Designing a minibinder against Coxiella burnetii oligoribonuclease

A lone arginine stands out among the acidic and hydrophobic side chains of a mostly helical patch on oligoribonuclease from Coxiella burnetii, the target here. The enzyme degrades very short RNAs to mononucleotides.

Target sequence: MDFSDDNLIWLDLEMTGLDPERDRIIEIATIVTNSHLDILAEGPAFAIHQPDKLLTAMDNWNTSHHTASGLLERVKNSSVDEVEAETLTLAFLEKYVSAGKSPLCGNSVCQDRRFLSRYMPRLNQFFHYRHLDVTTLKILAQRWAPQIAAAHIKESQHLALQDIRDSIEELRYYRAHLLNLSK

The binder begins as a helical, 65-residue design that cannot be placed on the target with confidence.

Starting sequence: SPMTAEELIKKAESLLANGTILSDEEIDDIIREIAAILRAGGDPADPNFRRAVSRLSELVKRNDQ

Folding the sequences together gives this model.
């Protein structure tokens, strides 16, 4: 049985920009692992519909990358709004872990937390307030073990589900090469 | 046993028609009913299930104004 309060919820968002007051979520995905980083289930990935006015206001970087990944077309064609994506994500997560038990896991998740707090408050409360942020280990590896940091090659596809898989692999890499675990 | 998707739609439509404002706890109860349908083997792609989630979205948006 895969349910455990020690399970870890991994999340990634794609957004129209960096400012939660002006920008919106356009993709959400989640993956659940056990505490040893074995994937138990991949959750649904949603492109979230947003008005054309908001999408045309994106800067060149966001427009180029979301066009190239195919996300922009998926957003325009989606019938899923933020509350629907939130609700279906919560229904998935409840199969694996109790509310309030998992930290928010991923890379640079403070930014994701800002958007969740504003646009998906029920999902935000489902996570414990703490983070398991793989970027912290990346920062330390670059300073303490630059050869180890340089050997990990990562290409973002700017698609939420694949970026989560990449975050999990990055943490597995640091577990194997950066962290000195006894026994 | 959990509510069916059709029962959830009828409940949500009644609440919308009556102008009912739900507490956060009442919204959480509806989310738990949706999760219970999936836990019992319900298909998340089922059109009736999707409609139930859409009605909940309408209730949540009304409450959040």
């Amino acid at each position: 049985m895969d349910f455990s309060d020690d399970n870890l919820i991994w999340l990634d968002l794609e957004m129209t920009g960096l400012d939660p007051e002006r920008d919106r979520i356009i993709e959400i995905a989640t993956i659940v692992t056990n505490s040893h980083l074995d994937i138990l289930a991949e959750g649904p990935a949603f492109a979230i519909h947003q008005p054309d006015k908001l999408l045309t206001a994106m800067d060149n970087w966001n427009t180029s990358h979301h066009t190239a990944s195919g996300l922009l077309e998926r957003v325009k064609n989606s019938s899923v709004d933020e509350v629907e994506a939130e609700t279906l994500t919560l229904a998935f997560l409840e199969k694996y872990v109790s509310a309030g038990k998992s930290p928010l896991c991923g890379n640079s998740v403070c930014q994701d937390r800002r958007f969740l707090s504003r646009y998906m408050p029920r999902l935000n409360q489902f996570f414990h307030y703490r983070h398991l942020d793989v970027t912290t280990l990346k920062i330390l590896a670059q300073r303490w073990a630059p050869q180890i940091a340089a050997a990990h090659i990562k290409e973002s596809q700017h698609l939420a589900l694949q970026d989560i898989r990449d975050s999990i692999e990055e943490l597995r890499y640091y577990r194997a090469h950066l962290l000195n675990l006894s026994k | 046993s959990p509510m069916t998707a059709e029962e959830l739609i009828k409940k949500a439509e009644s609440l919308l028609a009556n102008g009912t404002i739900l507490s956060d706890e009442e919204i959480d109860d509806i989310i738990r009913e949706i999760a219970a349908i999936l836990r019992a083997g319900g298909d998340p792609a089922d059109p009736n299930f999707r409609r139930a989630v859409s009605r909940l979205s309408e209730l949540v948006k009304r409450n959040d104004q």

Every structure and outcome described here is a computed prediction, and none has been tested experimentally. Each candidate is made from the best design so far, called the baseline, and compared with it.

1. I34Y, in the binder's second helix, leaves predicted affinity about the same. A branched aliphatic side chain gives way to a larger aromatic one, but neither version has a reliable placement, so there are no contacts to interpret. The starting design remains the baseline.

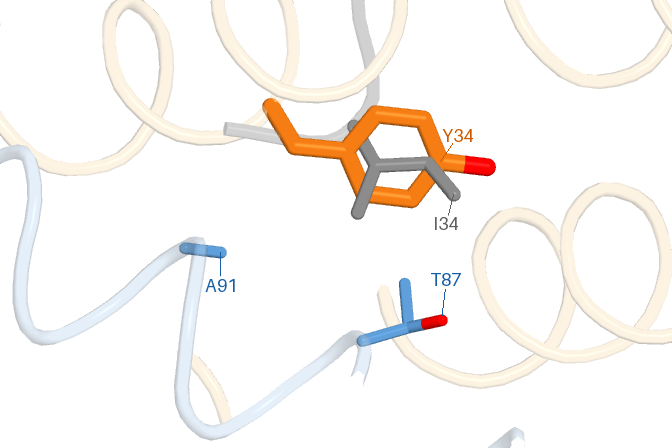
The I34Y substitution, with the old side chain in gray, the new one in orange, and target residues Thr87 and Ala91 in blue. Only one of the repeated predictions is pictured each time, with dashes for its possible hydrogen bonds; the description keeps to bonds found in a majority of the models.

2. I27D and A35Y in helix 2, together with S54N in helix 3, give a candidate that is predicted to bind worse. Its position on the target is still uncertain. Trading a hydrophobic residue for a charge, or a methyl group for a bulky ring, could each be costly, but the effects cannot be separated. All three are dropped.

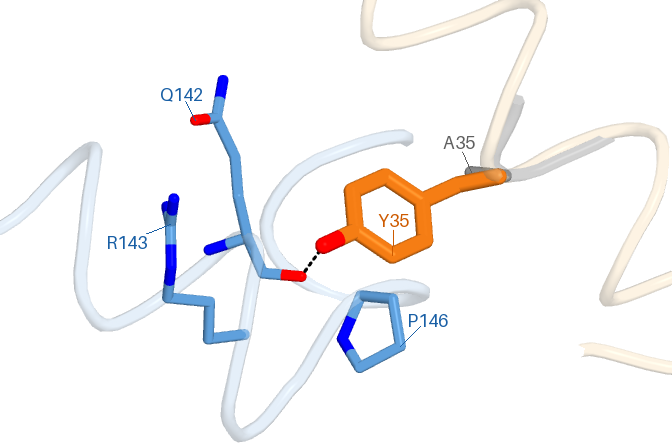
A35Y with target residues Gln142, Arg143 and Pro146, the old binder superimposed on the new pose.

3. D24E, in helix 2, makes no appreciable difference to predicted binding. Where Asp24 has no dependable position against the target, the longer Glu24 forms a salt bridge with target Arg122. That pairing is apparently not enough in this background, and the baseline stays as it is.

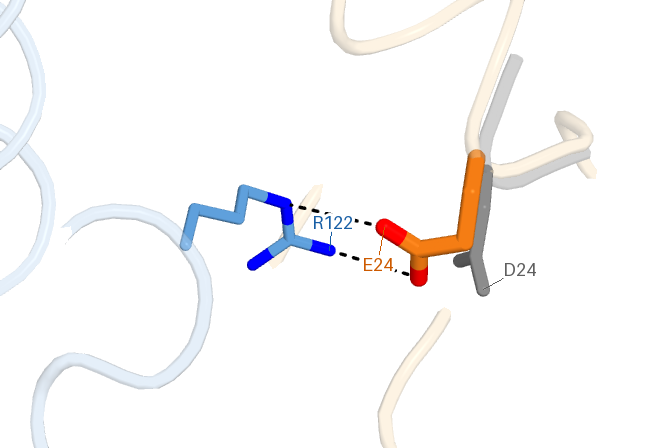
D24E shown with target Arg122.

4. With S54R in helix 3, predicted affinity is again essentially unchanged. No partner can be assigned to Ser54, whereas Arg54 pairs with the carboxylates of target Asp81 and Glu84 and rests against the latter residue. A positive charge is a natural match for this acidic spot, yet it brings no net gain and is not kept.

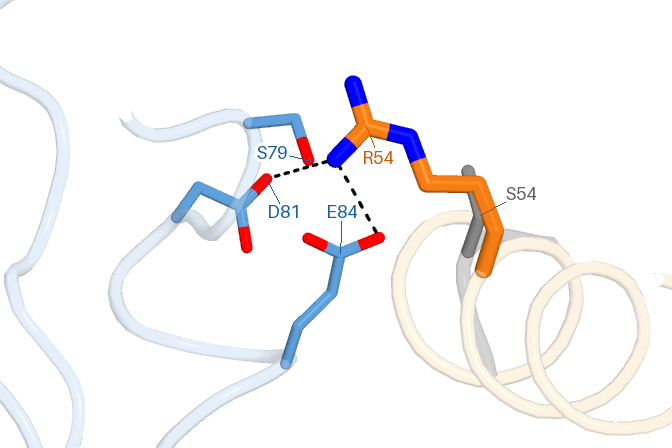
S54R alongside target residues Ser79, Asp81 and Glu84.

5. D28R in helix 2 is combined with L56V and S57A in helix 3, and the modelled interface improves. The binder now has a defined placement, with Ala57 nestled against target Val83 and Glu84, while Arg28 and Val56 make no persistent contact. Alanine favors helix formation and offers a small nonpolar surface, so it is a plausible contributor, although the other substitutions may act through the binder's fold. All three enter the baseline.

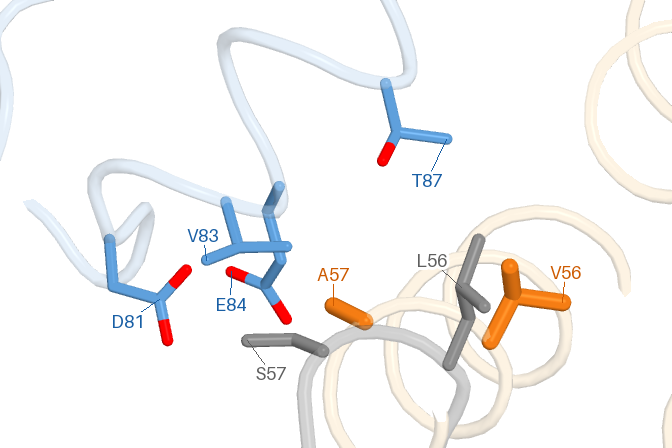
S57A and L56V with target residues Asp81, Val83, Glu84 and Thr87.

6. D24E is made on this baseline, and predicted affinity is far higher. Asp24 has no stable partner on the target, but Glu24 forms a salt bridge with target Arg122, which in turn loses its contact with binder Val60. The extra methylene probably gives the carboxylate the reach it needs. Since the same substitution is neutral in candidate 3, its value seems to depend on the rest of the binder being suitably seated. Glu24 is carried forward.

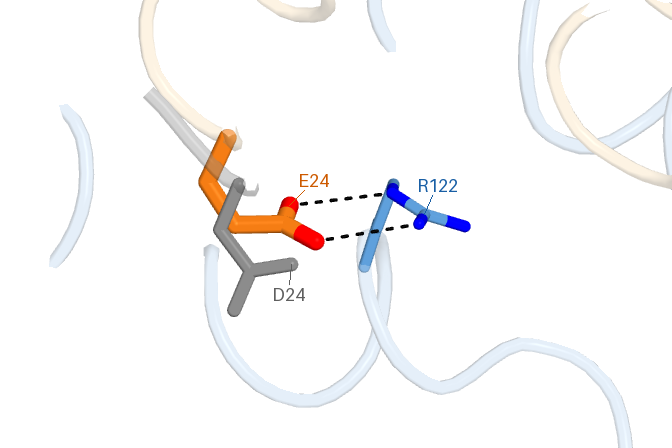
The side chains exchanged in D24E, beside target Arg122.

7. K10E in helix 1 comes with the reversions E24D and V56L, and the result is expected to be a much weaker binder. In the baseline, Lys10 has no lasting target contact, Glu24 pairs with target Arg122, and Val56 grazes target Thr87. After the change, the binder can no longer be placed reliably. Candidate 6 makes the shortening of Glu24 the likeliest cause, though the other two may contribute. The baseline is retained.

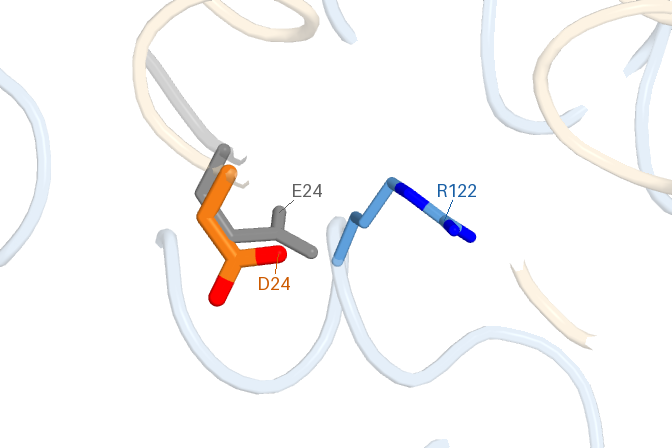
E24D shown with target Arg122.

8. I30L, in helix 2, is predicted to bind about as well as the baseline. Neither isomer engages the target consistently, which fits the neutral result. Elsewhere, binder Arg50 picks up a hydrogen bond to target Ser79 without evident benefit. Ile30 stays.

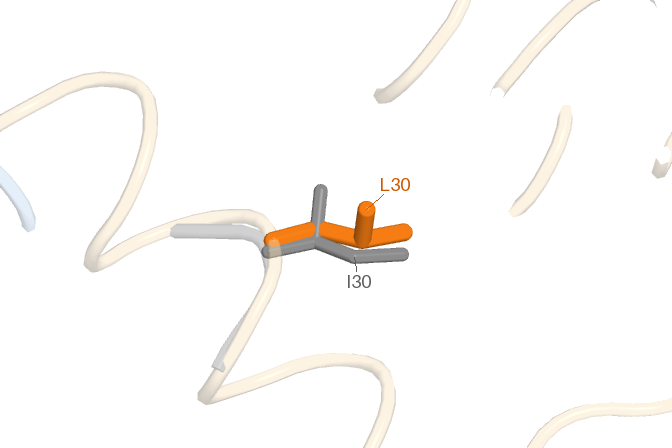
I30L, with no target residue near enough to be drawn.

9. V60I, in helix 3, improves the modelled interface greatly. Both valine and isoleucine lie against target Val83, so a change of partner does not explain the size of the gain. Isoleucine's additional carbon may fill the space beside that hydrophobic residue more completely, and it is also somewhat better suited to a helix. Ile60 joins the baseline.

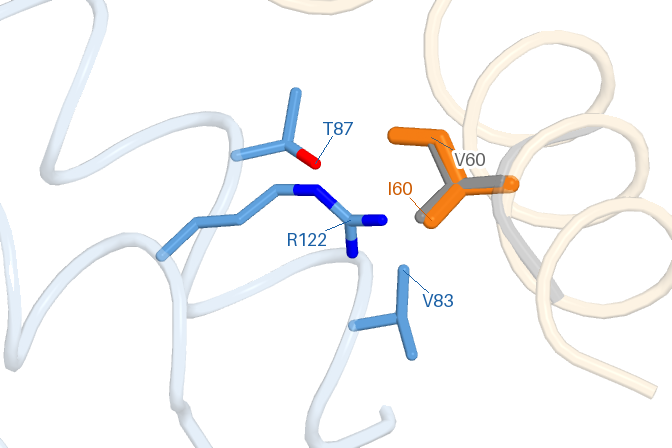
V60I with target residues Val83, Thr87 and Arg122.

10. S54R is tried in the current background, and predicted affinity holds level. Ser54 only brushes target Glu84. Arg54 lies along that residue, forms a salt bridge with it and donates a hydrogen bond to the backbone of target Ser79, but binder Val53 loses its own contact with Glu84. As in candidate 4, the added polar interactions yield no advantage, perhaps because ordering and desolvating an arginine costs about as much as they return. Ser54 is kept.

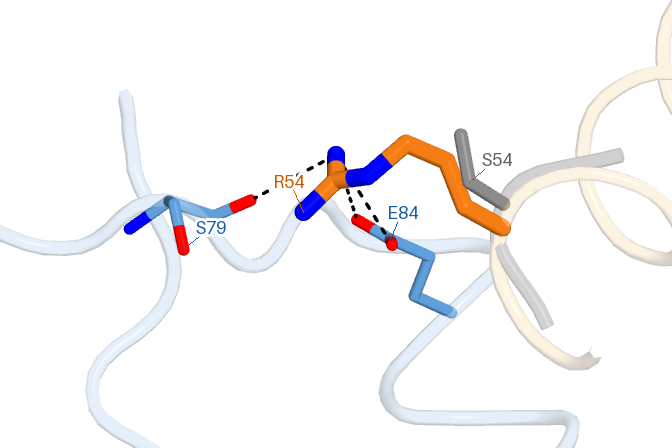
S54R alongside target residues Ser79 and Glu84.

11. I34L in helix 2, P44I in the following loop and N48E in helix 3 together give a candidate predicted to bind better. Ile34 sits against target Ala91, whereas Leu34 only skims Ala91 and Thr87. The binder's Pro44 has no regular partner, but Ile44 reaches the target's Pro44 and Leu88. Position 48 makes no sustained contact either way. In addition, binder Leu38 now meets target Ala91 and Lys95, and binder Arg39 hydrogen-bonds to the backbone of target Glu94. Broader hydrophobic coverage and a small resettling of helix 2 could account for the gain, although no substitution is tested alone. This becomes the baseline.

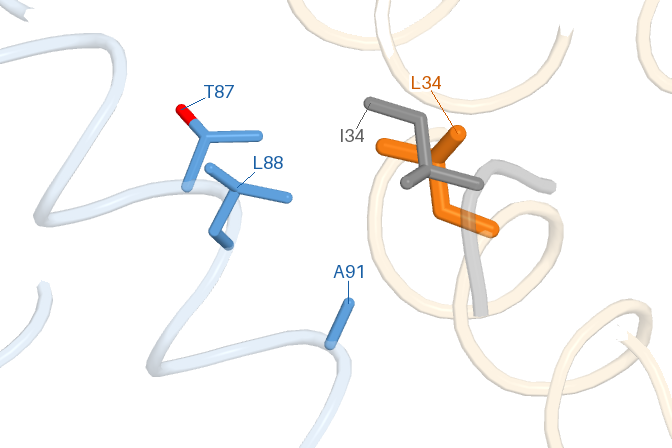
I34L with target residues Thr87, Leu88 and Ala91.

12. With L38P in helix 2 and A57S and I60V in helix 3, the modelled interface deteriorates sharply. Pro38 gives up the leucine's contacts with target Ala91 and Lys95. Ser57 keeps target Glu84 but loses Val83, which the smaller Val60 still touches. Binder Arg39 loses its hydrogen bond to target Glu94 and ends up near the like charge of Lys95, while binder Ile44 shifts from target Pro44 and Leu88 to Phe46. Proline probably distorts the helix, and I60V undoes the favorable change of candidate 9, so the damage may have several sources. None of the three is adopted.

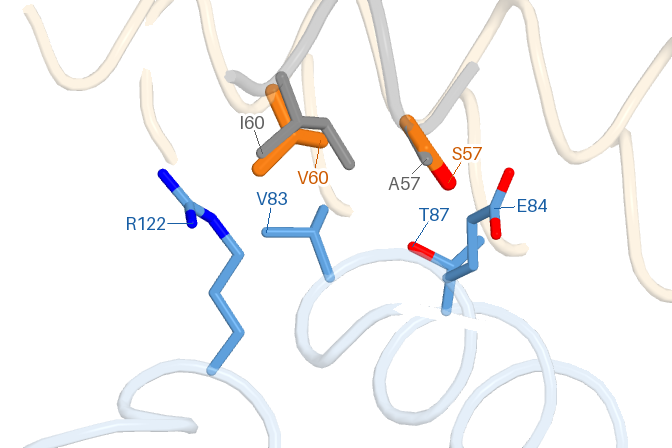
A57S and I60V with target residues Val83, Glu84, Thr87 and Arg122.

13. I30L in helix 2, A45S in the loop and R51K in helix 3 leave predicted binding much as it is. These positions have no consistent target contact before or after. Binder Arg28 takes over the salt bridge to target Glu94 from binder Arg32 and leans on target Phe126, while binder Leu38 parts from target Lys95. These gains and losses may roughly cancel, and the baseline stands.

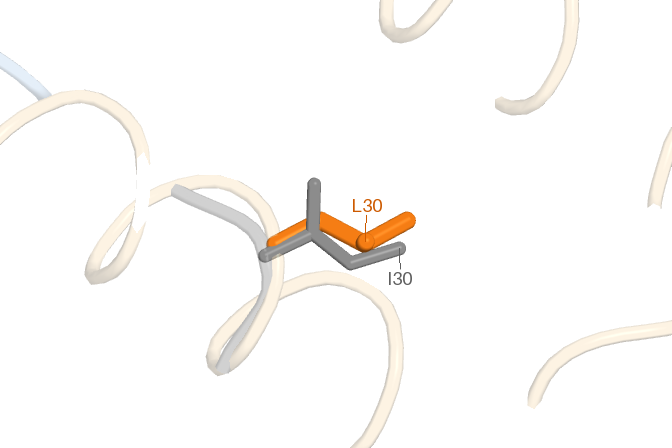
The binder around I30L, with no target residue within drawing distance.

14. E24D and I31V in helix 2 are joined by I44D in the loop, and predicted affinity is far lower. In the baseline, Glu24 pairs with target Arg122, Ile31 presses on target Leu90, and Ile44 covers target Pro44 and Leu88. The new candidate has no trustworthy placement. It shortens the acid, trims a hydrophobic side chain and puts a charge where the partners are nonpolar. Each could hurt, though only position 24 has been examined in isolation. The substitutions are discarded.

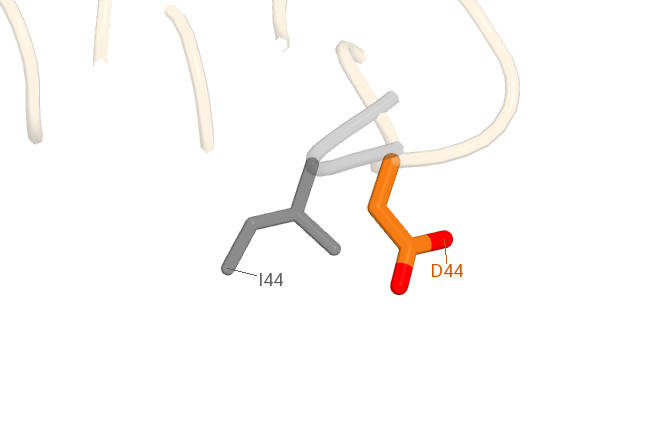
I44D with the old binder superimposed on the new pose and no target residue close enough to show.

The best design overall is candidate 11, which carries D24E, D28R, I34L, P44I, N48E, L56V, S57A and V60I. It is predicted to bind far better than the starting design, and its interface is modelled with confidence.

Final sequence: SPMTAEELIKKAESLLANGTILSEEEIRDIIRELAAILRAGGDIADPEFRRAVSRVAELIKRNDQ

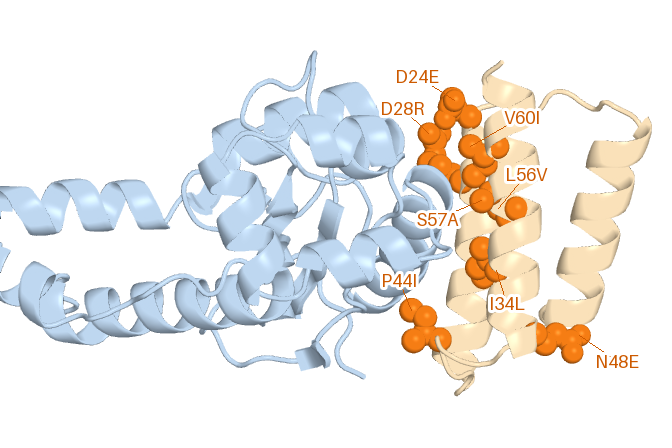
The whole final complex, with the target in pale blue, the binder in pale orange and the side chains that differ from the start as orange spheres.

On this target, the predictions favor a hydrophobic binder face edged with complementary charges. The clearest preferences, each supported by a single substitution, are glutamate over aspartate at binder position 24, reaching target Arg122 once the binder is seated, and isoleucine over valine at position 60, against target Val83. A small nonpolar Ala57 beside target Val83 and Glu84, and an aliphatic Ile44 against target Pro44 and Leu88, also appear favorable, though that evidence comes from combined substitutions.

The remaining guidance rests mainly on the final model. Binder Phe49, Arg50 and Val53 gather around target Leu88, and binder Ile27 lies against target Arg122. The nonpolar Ile31, Ala35 and Leu38 of the binder cover the target helix from Leu90 to Lys95. Around them, binder Arg32, Lys61 and Asp64 pair with target Glu94, Asp81 and Arg122, respectively, while binder Ser54 and Arg39 hydrogen-bond to target Glu84 and the backbone of Glu94.

The predictions offer nothing for arginine at binder position 54 or for conservative changes at 30, 45 and 51. They argue against shortening the side chains at 24 and 60 and, less certainly, against proline within helix 2, a bulky ring at 35, serine at 57, or an acid in place of the hydrophobic residues at 27 and 44.